Mutations in a minibinder against a bacterial HEPN domain-containing protein

Target sequence: MSPPDKGRLPASPEEWVTHARSDLTLAQIGRDSSKVLHEQICFHAQQAAEKAIKAVLLFYKVDFPLTHDLEELVDILDKNGISIPKEILDAGILTPYAVEARYPGYWDEITEHDVDDALQLAEKIVIWAGKCIKKN

Starting binder sequence: DIDEFLSKLSREELDRVLFQFRRTSRRFLRSISDDMSDEEYRAIWRYLVSFARELKRRIKRAEQ

Predicted complex (target, then binder):
Amino acid sequence: MSPPDKGRLPASPEEWVTHARSDLTLAQIGRDSSKVLHEQICFHAQQAAEKAIKAVLLFYKVDFPLTHDLEELVDILDKNGISIPKEILDAGILTPYAVEARYPGYWDEITEHDVDDALQLAEKIVIWAGKCIKKN
Amino acid sequence: DIDEFLSKLSREELDRVLFQFRRTSRRFLRSISDDMSDEEYRAIWRYLVSFARELKRRIKRAEQ
Repeated sequence: MSPPDKGRLPASPEEWVTHARSDLTLAQIGRDSSKVLHEQICFHAQQAAEKAIKAVLLFYKVDFPLTHDLEELVDILDKNGISIPKEILDAGILTPYAVEARYPGYWDEITEHDVDDALQLAEKIVIWAGKCIKKN
Repeated sequence: DIDEFLSKLSREELDRVLFQFRRTSRRFLRSISDDMSDEEYRAIWRYLVSFARELKRRIKRAEQ
């Protein structure tokens, strides 16, 4: 995989959180529409969480791989002594939603409850990240 | 041996091994979290994450 294009400058923690909030909002709007597939809502919930966690890693100046694996990213935070609320430790539950295109039949079983759980977790992660990057 | 077991799996099965381990083990841990302290939860979580990381490394090796 090629490195990012020149136009993809390293984003600040604040820019990552801004993008995370945008993904979260898109997922929330999609939840209220019968035309948006559950897997697309959950995909954006995963994207919101991923960007939020990366914002925190960048804020603490911790190197991290280019990955959608949220458990790996949270593990890196934990290993670097960054305080993580218990409810954020579960971020890895969202990781499968990033691979929708690879396993289209997998999402046959995404229920309304699954969507609500994904949105709640993503929202908690985004809120947590926003608080982390505003601290001195 | 885990490496021998993994070598017998198809690419699709390899993709699902880590997926299902994480999904099942974390959902179970979450479901019993009220029966343990935060410290106990984190200790088990760290163990499961460490196991998943090793499993991921071995799966990548088997895919090559």

All structures and effects on binding described here are computed, and none has been tested by experiment.

The first mutant is S33I, in the binder's helix 2, where the serine only grazes target K86. It is predicted to weaken binding sharply, and the complex can no longer be modeled with confidence. So light a contact does not explain the loss, though a branched, nonpolar side chain may fit poorly here. The starting design remains the running best.

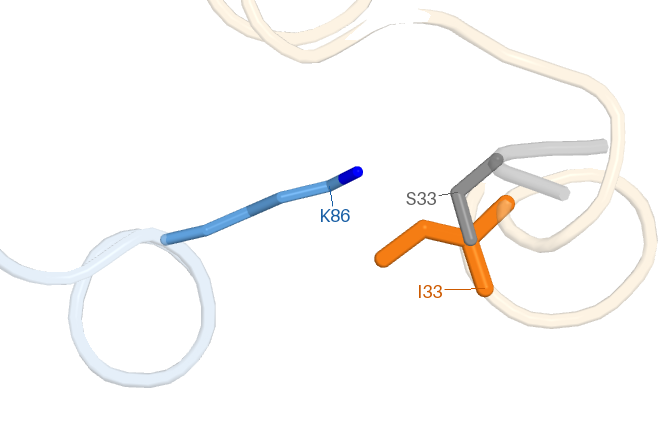
S33I near target K86, with the old side chain in gray, the new one in orange and target residues in blue. In every panel, a dashed line is a polar contact in that particular model; some don't hold up in repeat predictions, and the text doesn't count them.

R22K changes a helix 2 arginine that forms salt bridges with target D69 and E71 and also rests against E71. Predicted affinity is about unchanged, and the mutation is not kept. The lysine holds only D69, and binder K56 loses both its salt bridges, but binder R30 picks up target I93 and D117. Retaining the positive charge probably lets the losses and gains balance.

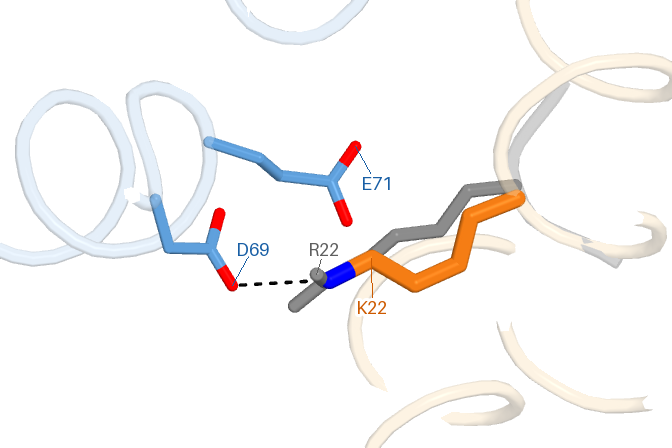
R22K with target D69 and E71.

In helix 3, R42E replaces an arginine that hydrogen bonds to the backbone of target I84 and lies against L89. The mutant scores far below the running best, with no reliable placement on the target. Glutamate cannot donate that hydrogen bond, and it brings negative charge near target D78, so both effects may contribute.

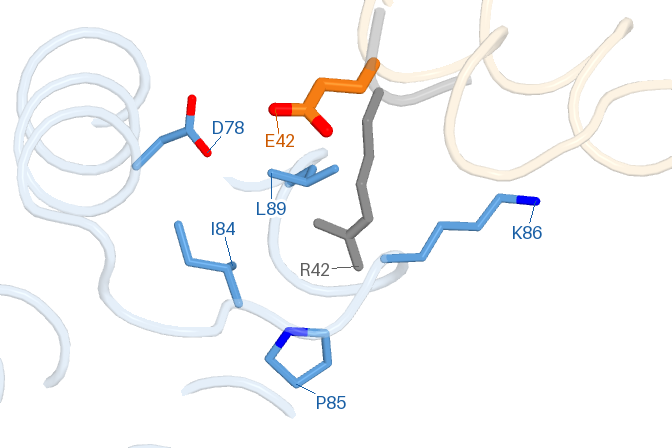
R42E laid onto the earlier design's pose, with target D78, I84, P85, K86 and L89.

Y41K/A52G alters two helix 3 positions. Y41 sits against target K86 and L89 and hydrogen bonds to D90, while A52 just brushes E71. Predicted affinity decreases greatly, and the binding mode becomes uncertain. Lysine removes the ring and puts a like charge beside target K86, and glycine tends to loosen a helix; either could be responsible.

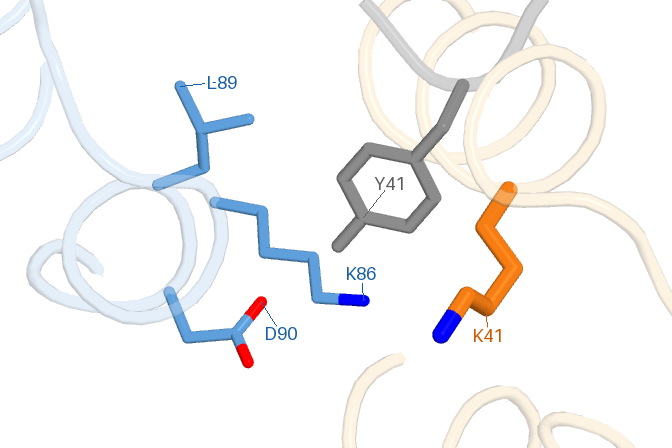
Y41K with target K86, L89 and D90.

R22N/K56R changes two basic residues, R22 bridging to target D69 and E71, and helix 3's K56 bridging to D69 and E72. The pair is predicted to weaken binding considerably. N22 makes no lasting contact and R56 keeps only D69, despite small gains elsewhere, including a hydrogen bond from binder Q20 to target D108. Since lysine is tolerated at 22, losing the charge there is a plausible cause, but K56R may share the blame.

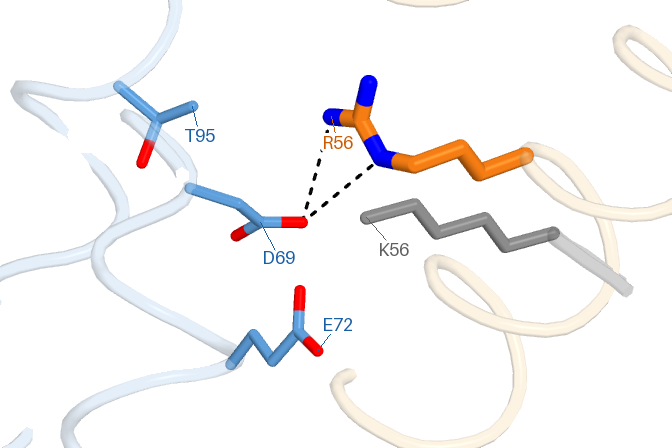
K56R with target D69, E72 and T95.

R53E reverses the charge of a helix 3 residue that pairs with target D75 but also lies near the positive K79. Predicted affinity decreases. The glutamate engages neither residue consistently, and binder R46 picks up a salt bridge to D75. Attraction to the aspartate seems to matter more here than relief from the nearby lysine.

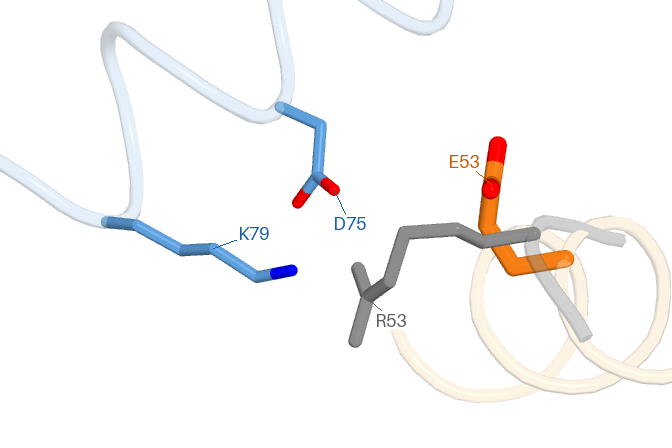
R53E with target D75 and K79.

F19M/R30A falls in helix 2, where F19 lies against target P96 and Y106, and R30 contacts D90 and forms a salt bridge with it. The mutant scores about level with the running best and is not carried forward. M19 retains P96 alone and A30 has no regular partner. Binder R26 moves from target E71 to D90 and D117, and binder R23 reaches I93, so neighboring arginines may be compensating.

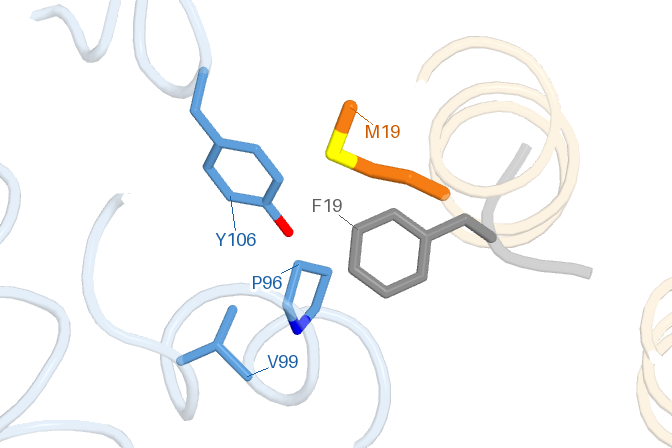
F19M with target P96, V99 and Y106.

F19Y/R46V adds a hydroxyl to the ring facing target P96 and Y106, and replaces the helix 3 arginine that pairs with target D78. Together they are predicted to weaken binding. Y19 keeps P96 and exchanges Y106 for W107, while V46 hardly reaches D78, which binder R42 takes over. The lost charge at 46 is a likely cost, although the tyrosine's share cannot be separated.

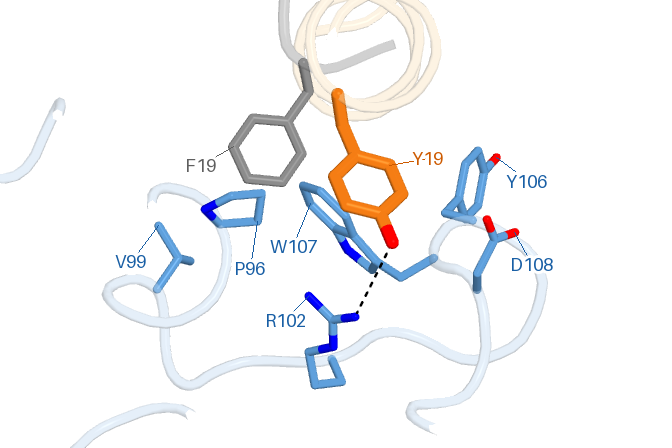
F19Y with target P96, V99, R102, Y106, W107 and D108.

R46E changes that same partner of target D78 on its own. Predicted affinity decreases steeply, and the model finds no dependable arrangement of the two proteins. An acid now stands where a salt bridge to an acid used to be, so repulsion is the natural inference.

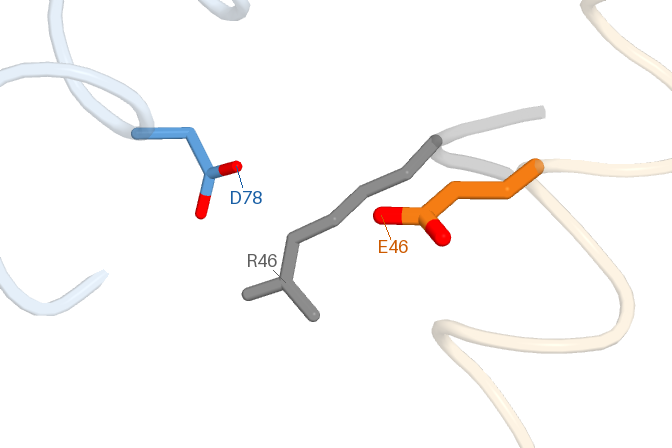
R46E with target D78.

D15F/R42D combines a helix 2 aspartate that has no consistent target partner with the arginine that contacts target I84 and L89. This mutant scores far below the running best, and its position on the target is unresolved. The result resembles R42E, which points toward the acid at 42, though an effect of the phenylalanine is not excluded.

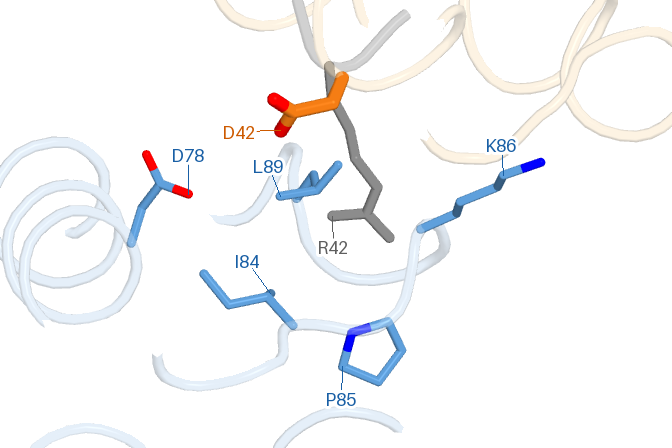
R42D with target D78, I84, P85, K86 and L89.

F19N puts a small polar side chain in place of the ring that touches target P96 and Y106. Predicted affinity increases, and F19N becomes the running best. The asparagine keeps P96 and gives up Y106, so its contacts do not explain the gain. A smaller residue may let helix 2 settle more comfortably against the target.

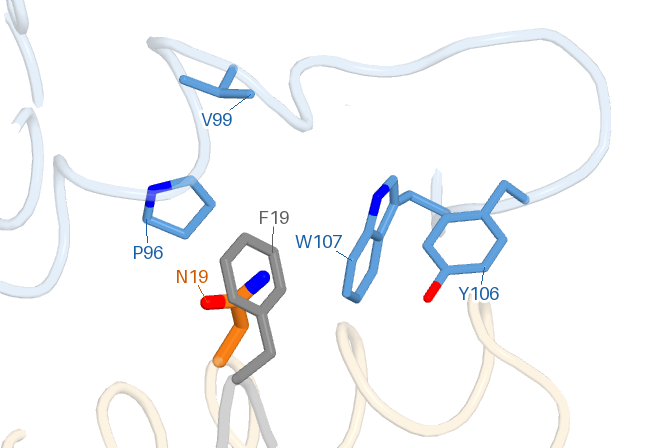
F19N with target P96, V99, Y106 and W107.

On this background, R16L/Y41W changes a helix 2 arginine in slight contact with target D108 and the tyrosine lying against K86 and L89. It is predicted to weaken binding markedly. L16 meets target Y106, W41 keeps both of the tyrosine's neighbors, and binder R26 switches from target E71 to D90. These contacts offer no clear cause; the larger ring may fit less well, or the charge at 16 may matter against this acidic surface.

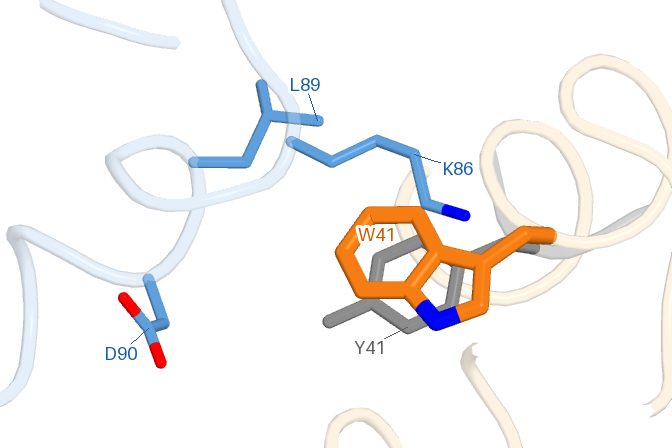
Y41W with target K86, L89 and D90.

Y41S/R46K shrinks the residue covering target K86 and L89 and shortens the one paired with D78. Predicted affinity decreases heavily, leaving no trustworthy model of the complex. Serine cannot replace the ring's surface, which seems the more drastic change, but lysine may also be a poor substitute for arginine at 46.

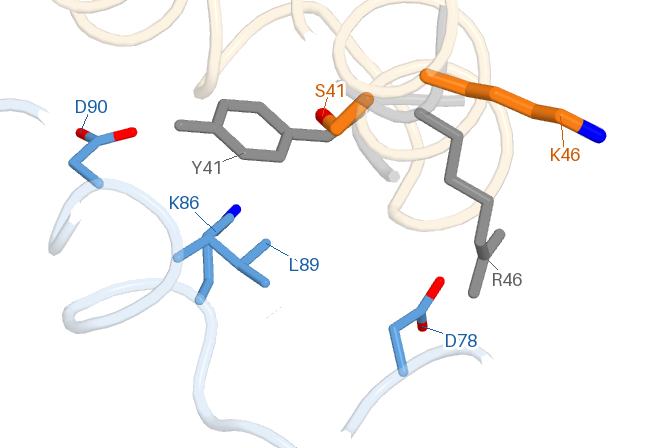
Y41S/R46K laid onto the earlier design's pose, with target D78, K86, L89 and D90.

E12L/D15W replaces two helix 2 acids. E12 lightly touches target Y103, and in the running best D15 rests against Y106. Predicted affinity barely moves, and neither mutation is kept. L12 lies against both tyrosines, binder R11 hydrogen bonds to Y103 and binder R16 to the backbone of Y106, but W15 finds no stable contact. Additional contacts at this end of the helix apparently need not bring a net benefit.

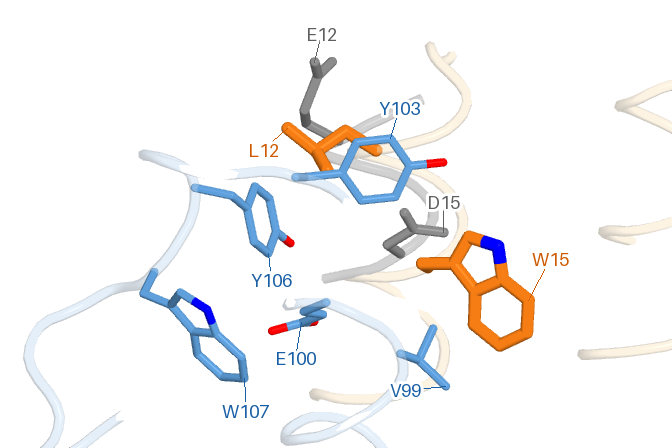
E12L/D15W with target V99, E100, Y103, Y106 and W107.

D15L/R53K changes the aspartate against target Y106 and an arginine that, in the running best, only skims target D75. The mutant scores above the running best and replaces it. L15 stays against Y106, and K53 makes a salt bridge to D75 despite the nearby K79. Along helix 2, R22 gains target T95 and P96 and R23 gains I93, while the salt bridges from R22 to D69, R26 to E71 and R30 to D90 are lost. Leucine plausibly suits an aromatic neighbor and lysine may be better placed for D75, but neither can be credited alone.

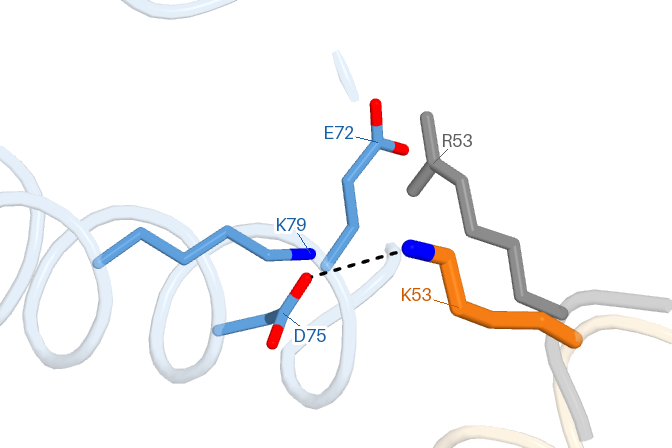
R53K with target E72, D75 and K79.

R22E/R46I is made on this new background, where R22 pairs with target E71 and lies across I93, T95 and P96, and R46 still pairs with D78. The combination is predicted to weaken binding severely, and no convincing docked structure emerges. Two salt bridges are removed and a negative charge is placed beside target E71, in keeping with the earlier losses when positive charge is taken from these positions.

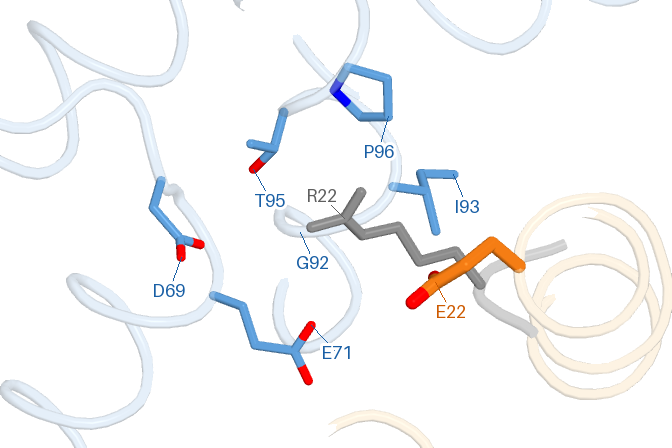
R22E with target D69, E71, G92, I93, T95 and P96.

R26Y/A52S changes a helix 2 arginine that now touches target D90 and I93 and bridges to D90 and D117, along with the alanine at the edge of E71. Predicted affinity decreases, so the running best stands. Both new residues hydrogen bond to target E71, and Y26 lies against D90, G92 and I93. The binder shifts, however, regaining some salt bridges while R22 loses target T95 and P96 and R23 loses I93. The new hydrogen bonds probably do not repay the lost charge at 26 and the disturbed packing.

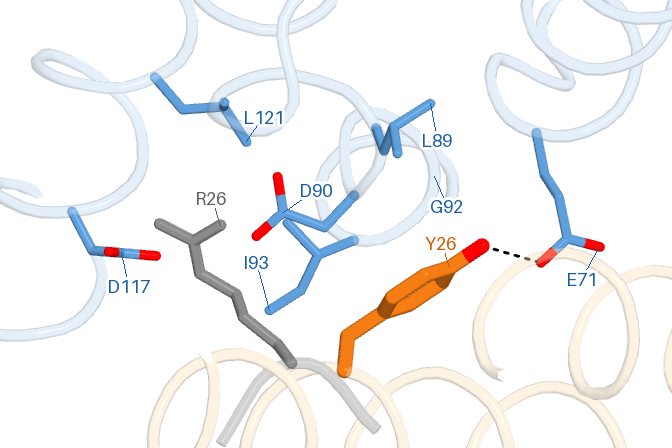
R26Y with target E71, L89, D90, G92, I93, D117 and L121.

The best design overall is D15L/F19N/R53K, which scores far above the start and has a confidently modeled interface. Its sequence is: DIDEFLSKLSREELLRVLNQFRRTSRRFLRSISDDMSDEEYRAIWRYLVSFAKELKRRIKRAEQ

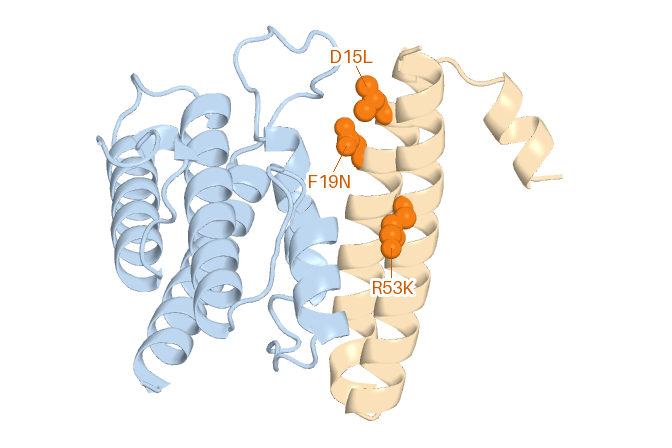
The final complex, with the target in pale blue, the binder in pale orange and the side chains that differ from the start as orange spheres.

The predictions favor a binder that meets this largely acidic surface with long, positive side chains. On helix 3, R46 pairs with target D78, K53 with D75, and K56 with D69 and E71, while R42 donates a hydrogen bond to the I84 backbone. On helix 2, R22 pairs with target E71, R26 with D90 and D117, and R16, R23 and R30 with D108, D114 and D117 respectively. Lysine is tolerated at 22 in the starting design, and R30 can be lost at little predicted cost alongside F19M.

Between the charges, binder Y41 and W45 cover target L89, with Y41 also against K86 and W45 against V74 and D78. W45 is never varied, and every replacement of Y41 fares badly, though always with a second mutation. The models also favor the small, polar N19 over phenylalanine beside target P96, and leucine at 15 against Y106 in combination with K53.

The clearest things to avoid are acids at binder positions 42, 46 and 53, and isoleucine in place of the small S33 beside target K86. Paired mutations also argue against removing the positive charge at 22 or 26. Extra contacts alone are a poor guide, since several mutants gain them without any rise in predicted affinity.